User: A tryptophan sits on a helix of my target, an ArnR1-like winged helix-turn-helix domain-containing protein from Erwiniaceae. My binder is an antibody Fv.

Target: MKLAQKHYRLLSIIKERGSVPSSVKPVVRKELSDMGLVEFHLGEEWMREKERYKLTPWGRKILDEYDLCLAENAFKSTCQGKSKSSKS

Starting Fv: VH: EVQLVESGGGLVQPGGSLRLSCAASGFTSSAAEMHWVRQAPGKGLEWVASIVEIIDKTYYADSVKGRFTISADTSKNTAYLQMNSLRAEDTAVYYCARTEYPTVPGGGIQYWGQGTLVTVSS VL: DIQMTQSPSSLSASVGDRVTITCRASQSIDDWLAWYQQKPGKAPKLLIYSADSLYSGVPSRFSGSRSGTDFTLTISSLQPEDFATYYCQQDRKFRSTFGEGTKVEIK

Folding the sequences together gives this model.
Amino acid sequence: MKLAQKHYRLLSIIKERGSVPSSVKPVVRKELSDMGLVEFHLGEEWMREKERYKLTPWGRKILDEYDLCLAENAFKSTCQGKSKSSKS
Amino acid sequence: EVQLVESGGGLVQPGGSLRLSCAASGFTSSAAEMHWVRQAPGKGLEWVASIVEIIDKTYYADSVKGRFTISADTSKNTAYLQMNSLRAEDTAVYYCARTEYPTVPGGGIQYWGQGTLVTVSS
Amino acid sequence: DIQMTQSPSSLSASVGDRVTITCRASQSIDDWLAWYQQKPGKAPKLLIYSADSLYSGVPSRFSGSRSGTDFTLTISSLQPEDFATYYCQQDRKFRSTFGEGTKVEIK
Repeated sequence: MKLAQKHYRLLSIIKERGSVPSSVKPVVRKELSDMGLVEFHLGEEWMREKERYKLTPWGRKILDEYDLCLAENAFKSTCQGKSKSSKS
Repeated sequence: EVQLVESGGGLVQPGGSLRLSCAASGFTSSAAEMHWVRQAPGKGLEWVASIVEIIDKTYYADSVKGRFTISADTSKNTAYLQMNSLRAEDTAVYYCARTEYPTVPGGGIQYWGQGTLVTVSS
Repeated sequence: DIQMTQSPSSLSASVGDRVTITCRASQSIDDWLAWYQQKPGKAPKLLIYSADSLYSGVPSRFSGSRSGTDFTLTISSLQPEDFATYYCQQDRKFRSTFGEGTKVEIK
């Protein structure tokens, strides 16, 4: 599976919030988890949330690369990646 | 048992081409990153190229950009390095390397092949 | 690109000594630094990831630490099997870079 625009938007939201919003559909949360972008964390004992999903370091690295690309190439849609640049 | 096996190294003249292959076996999930890292005789490690399938991106060291192409065939669990316009300074052992997620947060390369020698000489 | 300056380039030490190897990043990489051990004729092996986390199966005499952009690999009590070359690597960016290496010679 490859990242789409919806995943990048969600990664930005998750970074800002600190966790995956409960309004995110279970299937989408599973897609992010299967790609290693989020993982389950028990909150601090005072938080009481048992099924919080937070960005992994890998997810953070992906989002940071995307944000850097946007800052350098705001006029181009190349920041999603392309088949030609990754193929043989 | 997980394994990375490089192949395709050998002796080639300057200006020539070689294609390296890295066959992965025993892994139950997709790699976060696949890499080629080289080491010239008696020298240190030099990152050469990386491919990140889930974002459809490839990355190259400046020393090889425009001459080398990394690619992957996920149906065969194989990565490739096409090396064109080879130069004497490309002489090195080429390692295939794999980065896992989520087992090593914040980086590091957990799996390395045995290396394949590329010699560029007249 | 991020440059990794590794020192010393080589050192000699006795079995039982505490050995310290350093890397400095040319810009902030937070804790996105790994340490590798490489013996002659062999592929590198991961020792430390995330600056200070011990990889599975690595002896506890190895440790890593960070102070800003300065990173340290420490071998608390050098053993004969620790004769090797050590490399740091940043992977904060997808264009990764390695330090130049530190050759550790026993005795």

Advisor: That is W58. Every structure and outcome here is computed, with no assay behind it. Numbering is sequential along each chain; binder residues carry HC (heavy) or LC (light), and bare ones are the target's.

User: Does HC D56N with LC W32Q enhance binding?

Advisor: No, it reduces predicted binding. In CDR-H2, HC D56 salt-bridges K2 and hydrogen-bonds the K82 and S83 backbone; neutral asparagine only rests against G81. In CDR-L1, LC W32 covers P57 and K61, whereas glutamine just grazes K61. Either loss could matter.

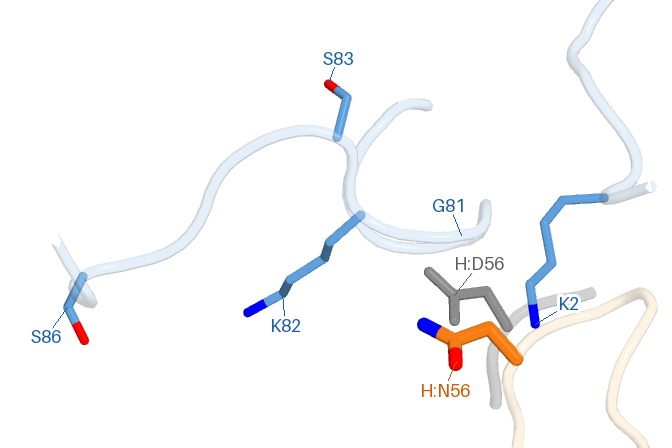
HC D56N near K2, G81, K82 and S83, with the old side chain gray, the new orange and target residues blue. Each close-up shows one of several predicted models, with close polar atoms joined by dashes; only those that persist from model to model count as bonds in the text.

User: Should I expect HC Y59R with HC P105F to leave binding intact, or change it?

Advisor: Change it, much for the worse, in the prediction. HC Y59 hydrogen-bonds E65, and HC P105 in CDR-H3 lies against P57. Arginine might seem suited to glutamate, but the variant has no reliable placement, so the cause is unclear.

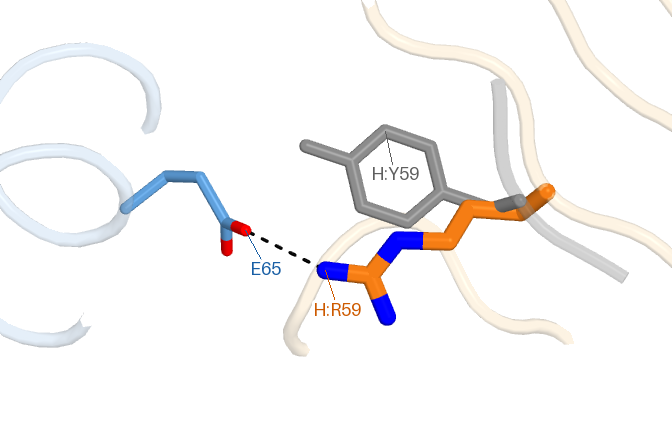
HC Y59R with target E65.

User: Would HC E53N with HC D56G beat the incumbent?

Advisor: Probably not; it is predicted to fall short. Both acids salt-bridge K2, which their neutral replacements merely brush, suggesting that this lysine favors negative charge nearby. The bridge from HC E33 to K61 also disappears.

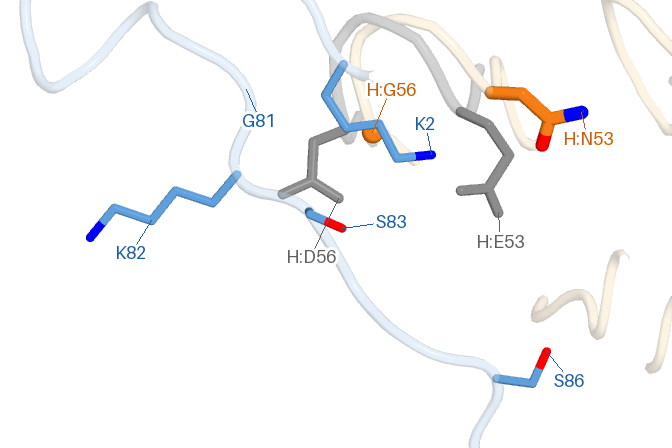
HC D56G and HC E53N near K2, G81 and K82.

User: Judge LC W32D with LC R92H: does binding drop?

Advisor: Yes, predicted binding drops. The tryptophan's cover over P57 and K61 goes, as does the salt bridge from LC R92 in CDR-L3 to D64. Neither replacement holds a contact, and the binder repositions.

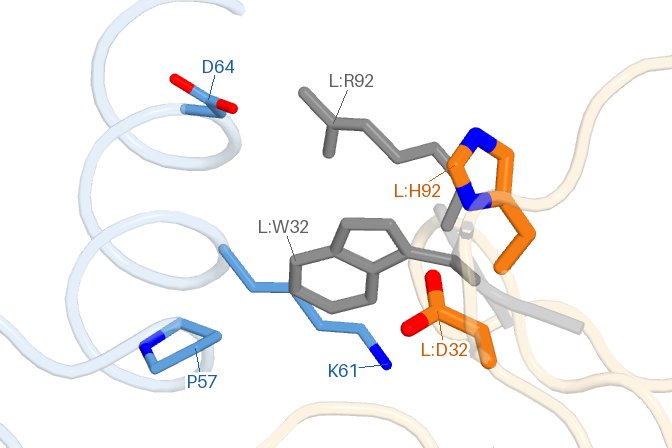
LC W32D and LC R92H with P57, K61 and D64.

User: Would swapping in HC I55L with HC D56E improve our hit?

Advisor: No, a predicted setback. Leucine adds Y8 and E65 to isoleucine's I62 contact. Glutamate keeps the K2 bridge but loses aspartate's backbone hydrogen bonds, so length may matter alongside charge.

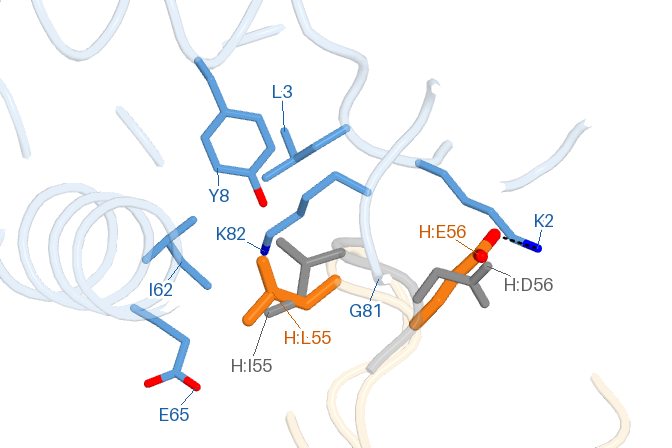
HC D56E and HC I55L among K2, Y8, I62, E65 and K82.

User: Which direction does binding move with HC P102S, HC V104T and LC K93R?

Advisor: Upward, by prediction, making this the incumbent. Lysine only skims K61 and L68, while the larger arginine settles against L68. The two CDR-H3 positions lack lasting contacts before and after, though they might reshape their loop. The credit can't be divided.

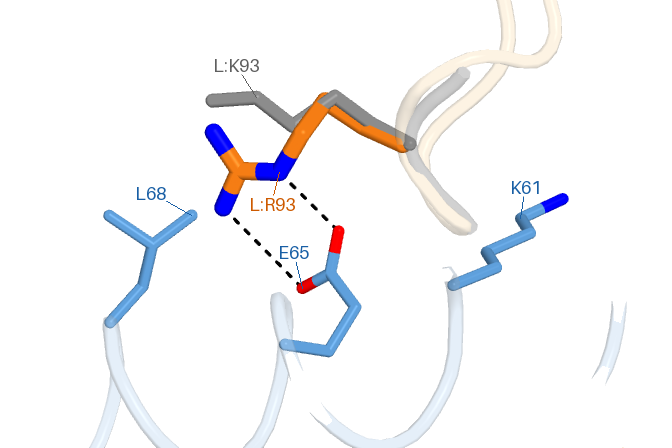
LC K93R with K61, E65 and L68.

User: Does LC W32E with LC R93V enhance binding?

Advisor: No, computed binding falls. Glutamate keeps P57 and bridges to R60 but gives up K61, and short valine loses L68. HC E33, HC V52 and LC F94 also leave W58. The new charge pair apparently cannot offset the lost packing.

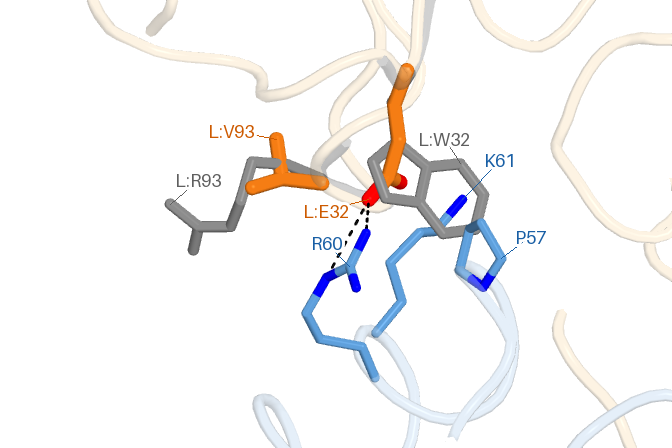
LC W32E and LC R93V near P57, R60 and K61, with the old binder laid onto the new pose.

User: Do HC I54G, HC K57A and HC T58V leave binding intact?

Advisor: They change it, much for the worse, as modelled. HC I54 makes a backbone hydrogen bond with L3 and nestles among L3, W58 and I62; glycine only brushes M1. The other two, previously marginal, approach Q80 as the binder moves. Losing a hydrophobic anchor is a plausible cause.

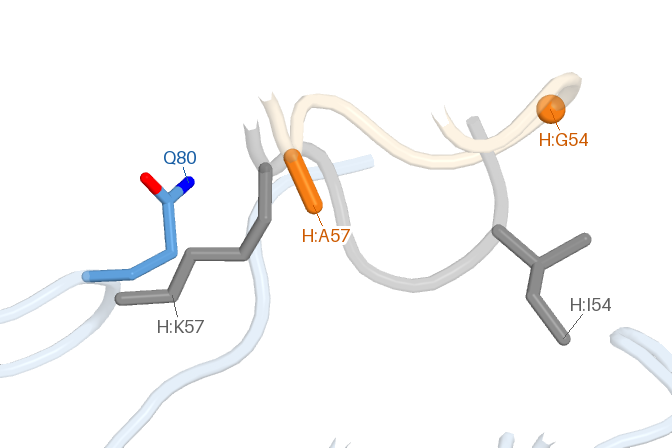
HC I54G and HC K57A with Q80, the old binder laid onto the new pose.

User: If HC S30I with HC Q110P were built, would it beat the incumbent?

Advisor: Most likely, yes; predicted binding improves, and both carry forward. In CDR-H1, serine's hydrogen bond to the D34 backbone gives way to isoleucine against M35, a good nonpolar match. HC 110 stays out of contact either way. The binder resettles: HC T99 meets W58, HC T104 hydrogen-bonds it through backbone, and HC Y101 reaches L37, while HC E33 releases K61. Either substitution could drive this.

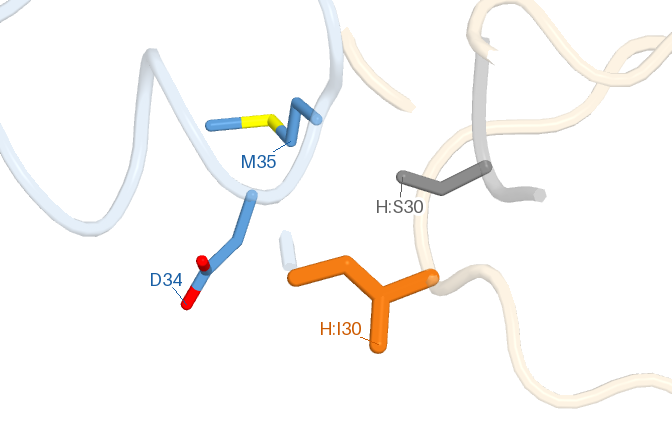
HC S30I beside D34 and M35.

User: Judge HC I30S, LC W32F and LC R93K: does binding drop?

Advisor: Yes, it drops in the model. Serine loses M35. Phenylalanine keeps P57 and K61 but misses W58, which the larger tryptophan now reaches. Lysine lacks the salt bridge LC R93 now makes with E65, and LC D91 loses its bridge to K61.

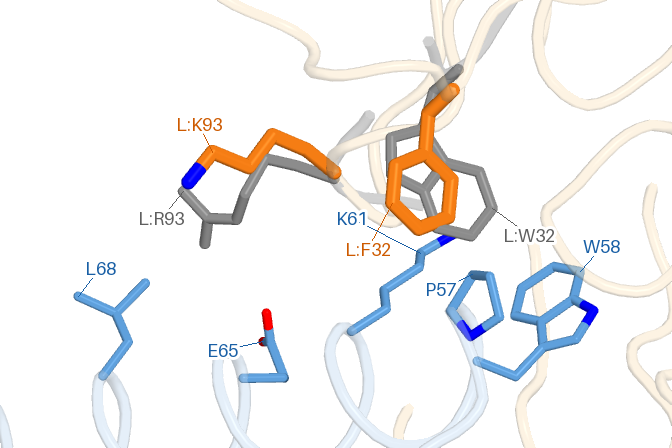
LC W32F and LC R93K with P57, W58, K61 and E65.

User: Would HC Y101L, HC T104S and LC F94Y improve our hit?

Advisor: No, a large predicted setback. HC Y101 spans G36, L37 and W58; leucine retains only W58. Serine loses the backbone hydrogen bond to W58. Tyrosine at LC 94 keeps phenylalanine's contacts with K61, I62 and E65, so suspicion leans toward CDR-H3, although the LC D91 bridge also breaks.

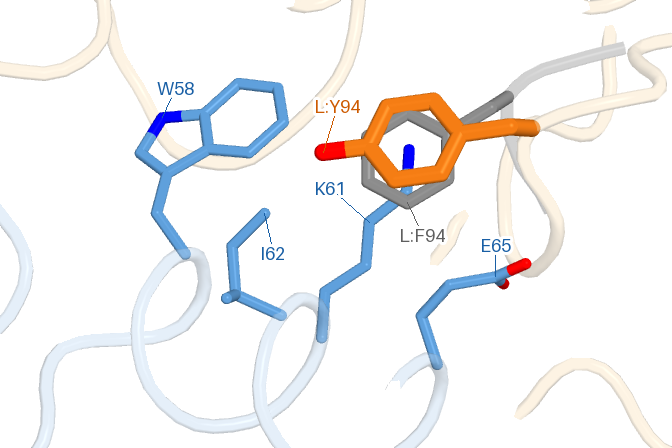
LC F94Y with W58, K61, I62 and E65.

User: Which way does binding move with HC I55V, HC Y101L and LC W32Q?

Advisor: Sharply downward, by prediction. HC I55 contacts I62, and the two aromatics both meet W58. Shrinking all three may remove too much surface, but no dependable arrangement emerges to show the new contacts.

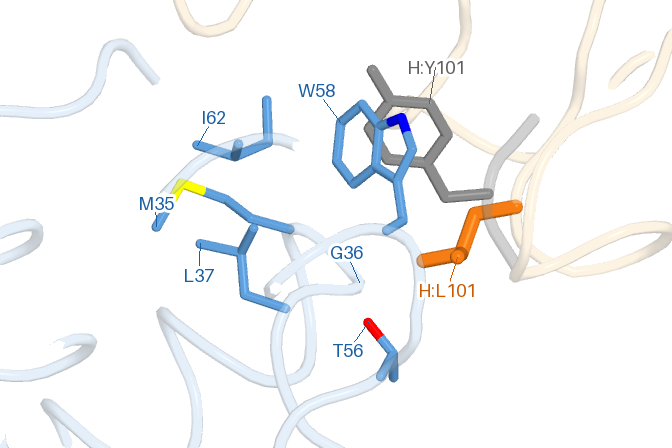
HC Y101L with G36, L37, W58 and I62.

User: Does HC D56F with LC F94V enhance binding?

Advisor: No, it greatly reduces predicted binding. Phenylalanine at HC 56 touches K2, G81 and K82 but cannot form a salt bridge. Valine at LC 94 retains E65, adding a backbone hydrogen bond, yet loses K61 and I62. The missing charge and ring could both count.

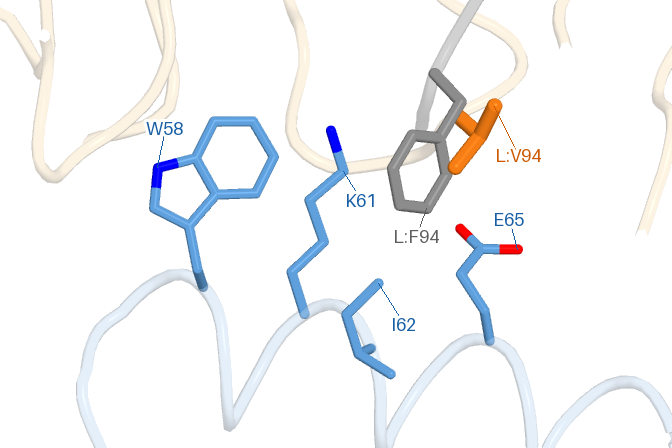
LC F94V with K61, I62 and E65.

User: Should I expect HC A31S with HC G107A to leave binding intact?

Advisor: Expect a large change for the worse. HC A31 lies against M35 and HC G107 grazes W58; neither replacement holds a contact. The binder moves, parting HC T99 and HC T104 from W58 and HC Y101 from L37. Perhaps this fit has little room for even one added atom.

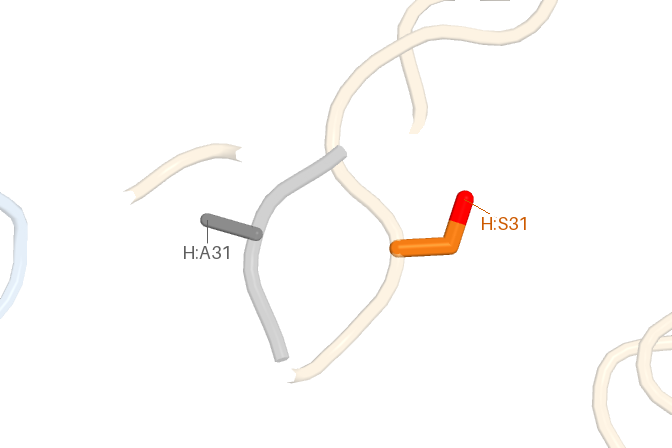
HC A31S, with the old binder laid onto the new pose and no target residue close enough to draw.

User: Would HC A31G with LC R93G beat the incumbent?

Advisor: Probably not; its predicted binding falls short. The glycines surrender the M35 contact and the E65 bridge, respectively. The binder slides and those same CDR-H3 contacts vanish; new polar bonds from HC E33 and HC E53 seem not to compensate.

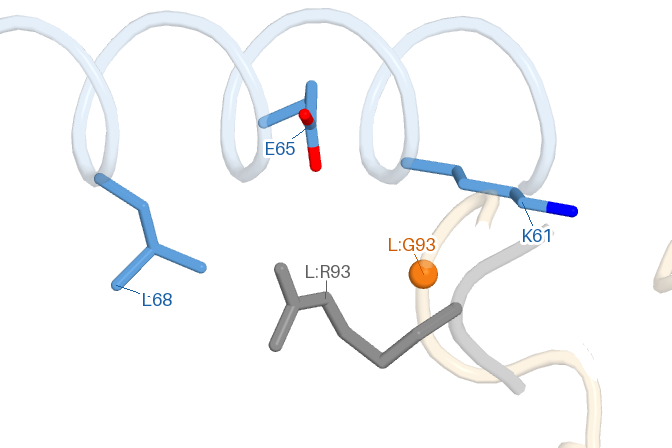
LC R93G with K61, E65 and L68.

User: Judge HC E33W, HC Y101E and HC S102G: does binding drop?

Advisor: Yes, steeply, as computed. Tryptophan keeps HC E33's contact with W58 and adds K61. But glutamate abandons tyrosine's G36, L37 and W58 patch, plausibly too nonpolar for a charge. Glycine loses serine's faint touch on D34 and G36, and the binder reorients.

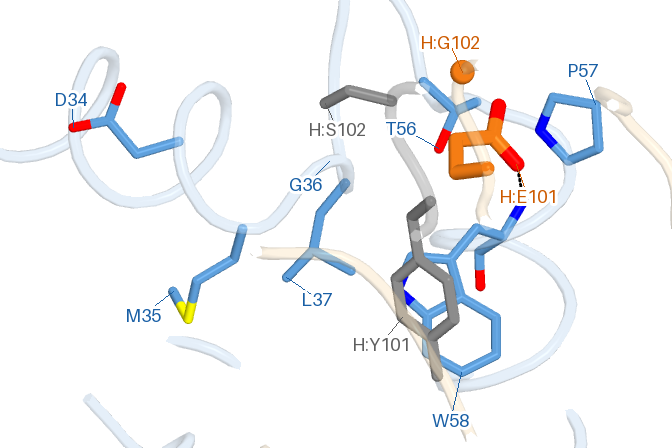
HC Y101E and HC S102G near D34, G36, L37 and W58.

User: Would HC E53D with HC Y101I improve our hit?

Advisor: No, a predicted setback. Aspartate gains a salt bridge and a backbone hydrogen bond to K2, which glutamate now only skims. Isoleucine keeps G36 and W58 but misses L37, while HC T99 and HC T104 lose W58. Tyrosine's reach may outweigh the added charge pair.

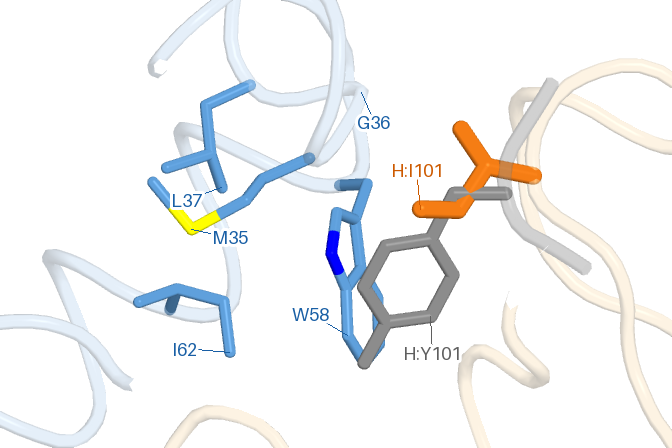
HC Y101I with G36, L37 and W58.

User: Which design is best overall, and what does this target want?

Advisor: The one combining HC S30I, HC P102S, HC V104T, HC Q110P and LC K93R. Its predicted binding is far better than the start's, with moderate confidence in the interface.

Final Fv: VH: EVQLVESGGGLVQPGGSLRLSCAASGFTSIAAEMHWVRQAPGKGLEWVASIVEIIDKTYYADSVKGRFTISADTSKNTAYLQMNSLRAEDTAVYYCARTEYSTTPGGGIPYWGQGTLVTVSS VL: DIQMTQSPSSLSASVGDRVTITCRASQSIDDWLAWYQQKPGKAPKLLIYSADSLYSGVPSRFSGSRSGTDFTLTISSLQPEDFATYYCQQDRRFRSTFGEGTKVEIK

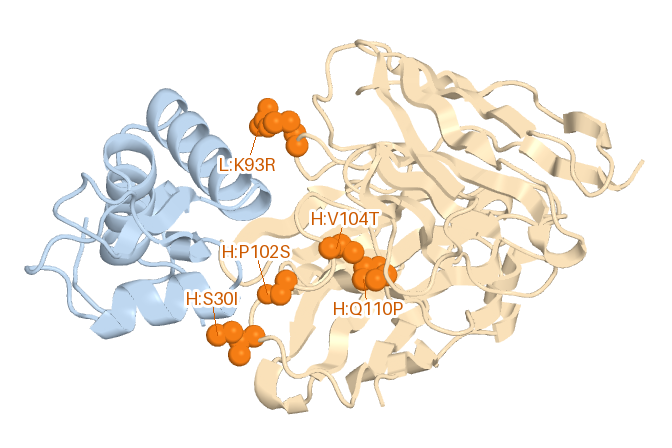
The whole final complex, target pale blue and binder pale orange, with changed side chains as orange spheres.

Advisor: The predictions favor surrounding W58 with large aromatics, HC Y101 and LC W32, supported by HC E33, HC T99 and HC T104. They favor nonpolar contacts nearby: HC I30 and a small HC A31 on M35, HC I54 on L3 and M35, HC I55 on I62, and LC F94 across K61, I62 and E65. Complementary charges complete the site: HC D56 with K2, LC D91 with K61, and LC R93 with E65.

Substitutions were always grouped, so individual preferences are inferences. On that evidence, avoid shrinking or charging the aromatics, replacing HC D56, stripping side chains down to glycine, or trading packing around W58 for another salt bridge.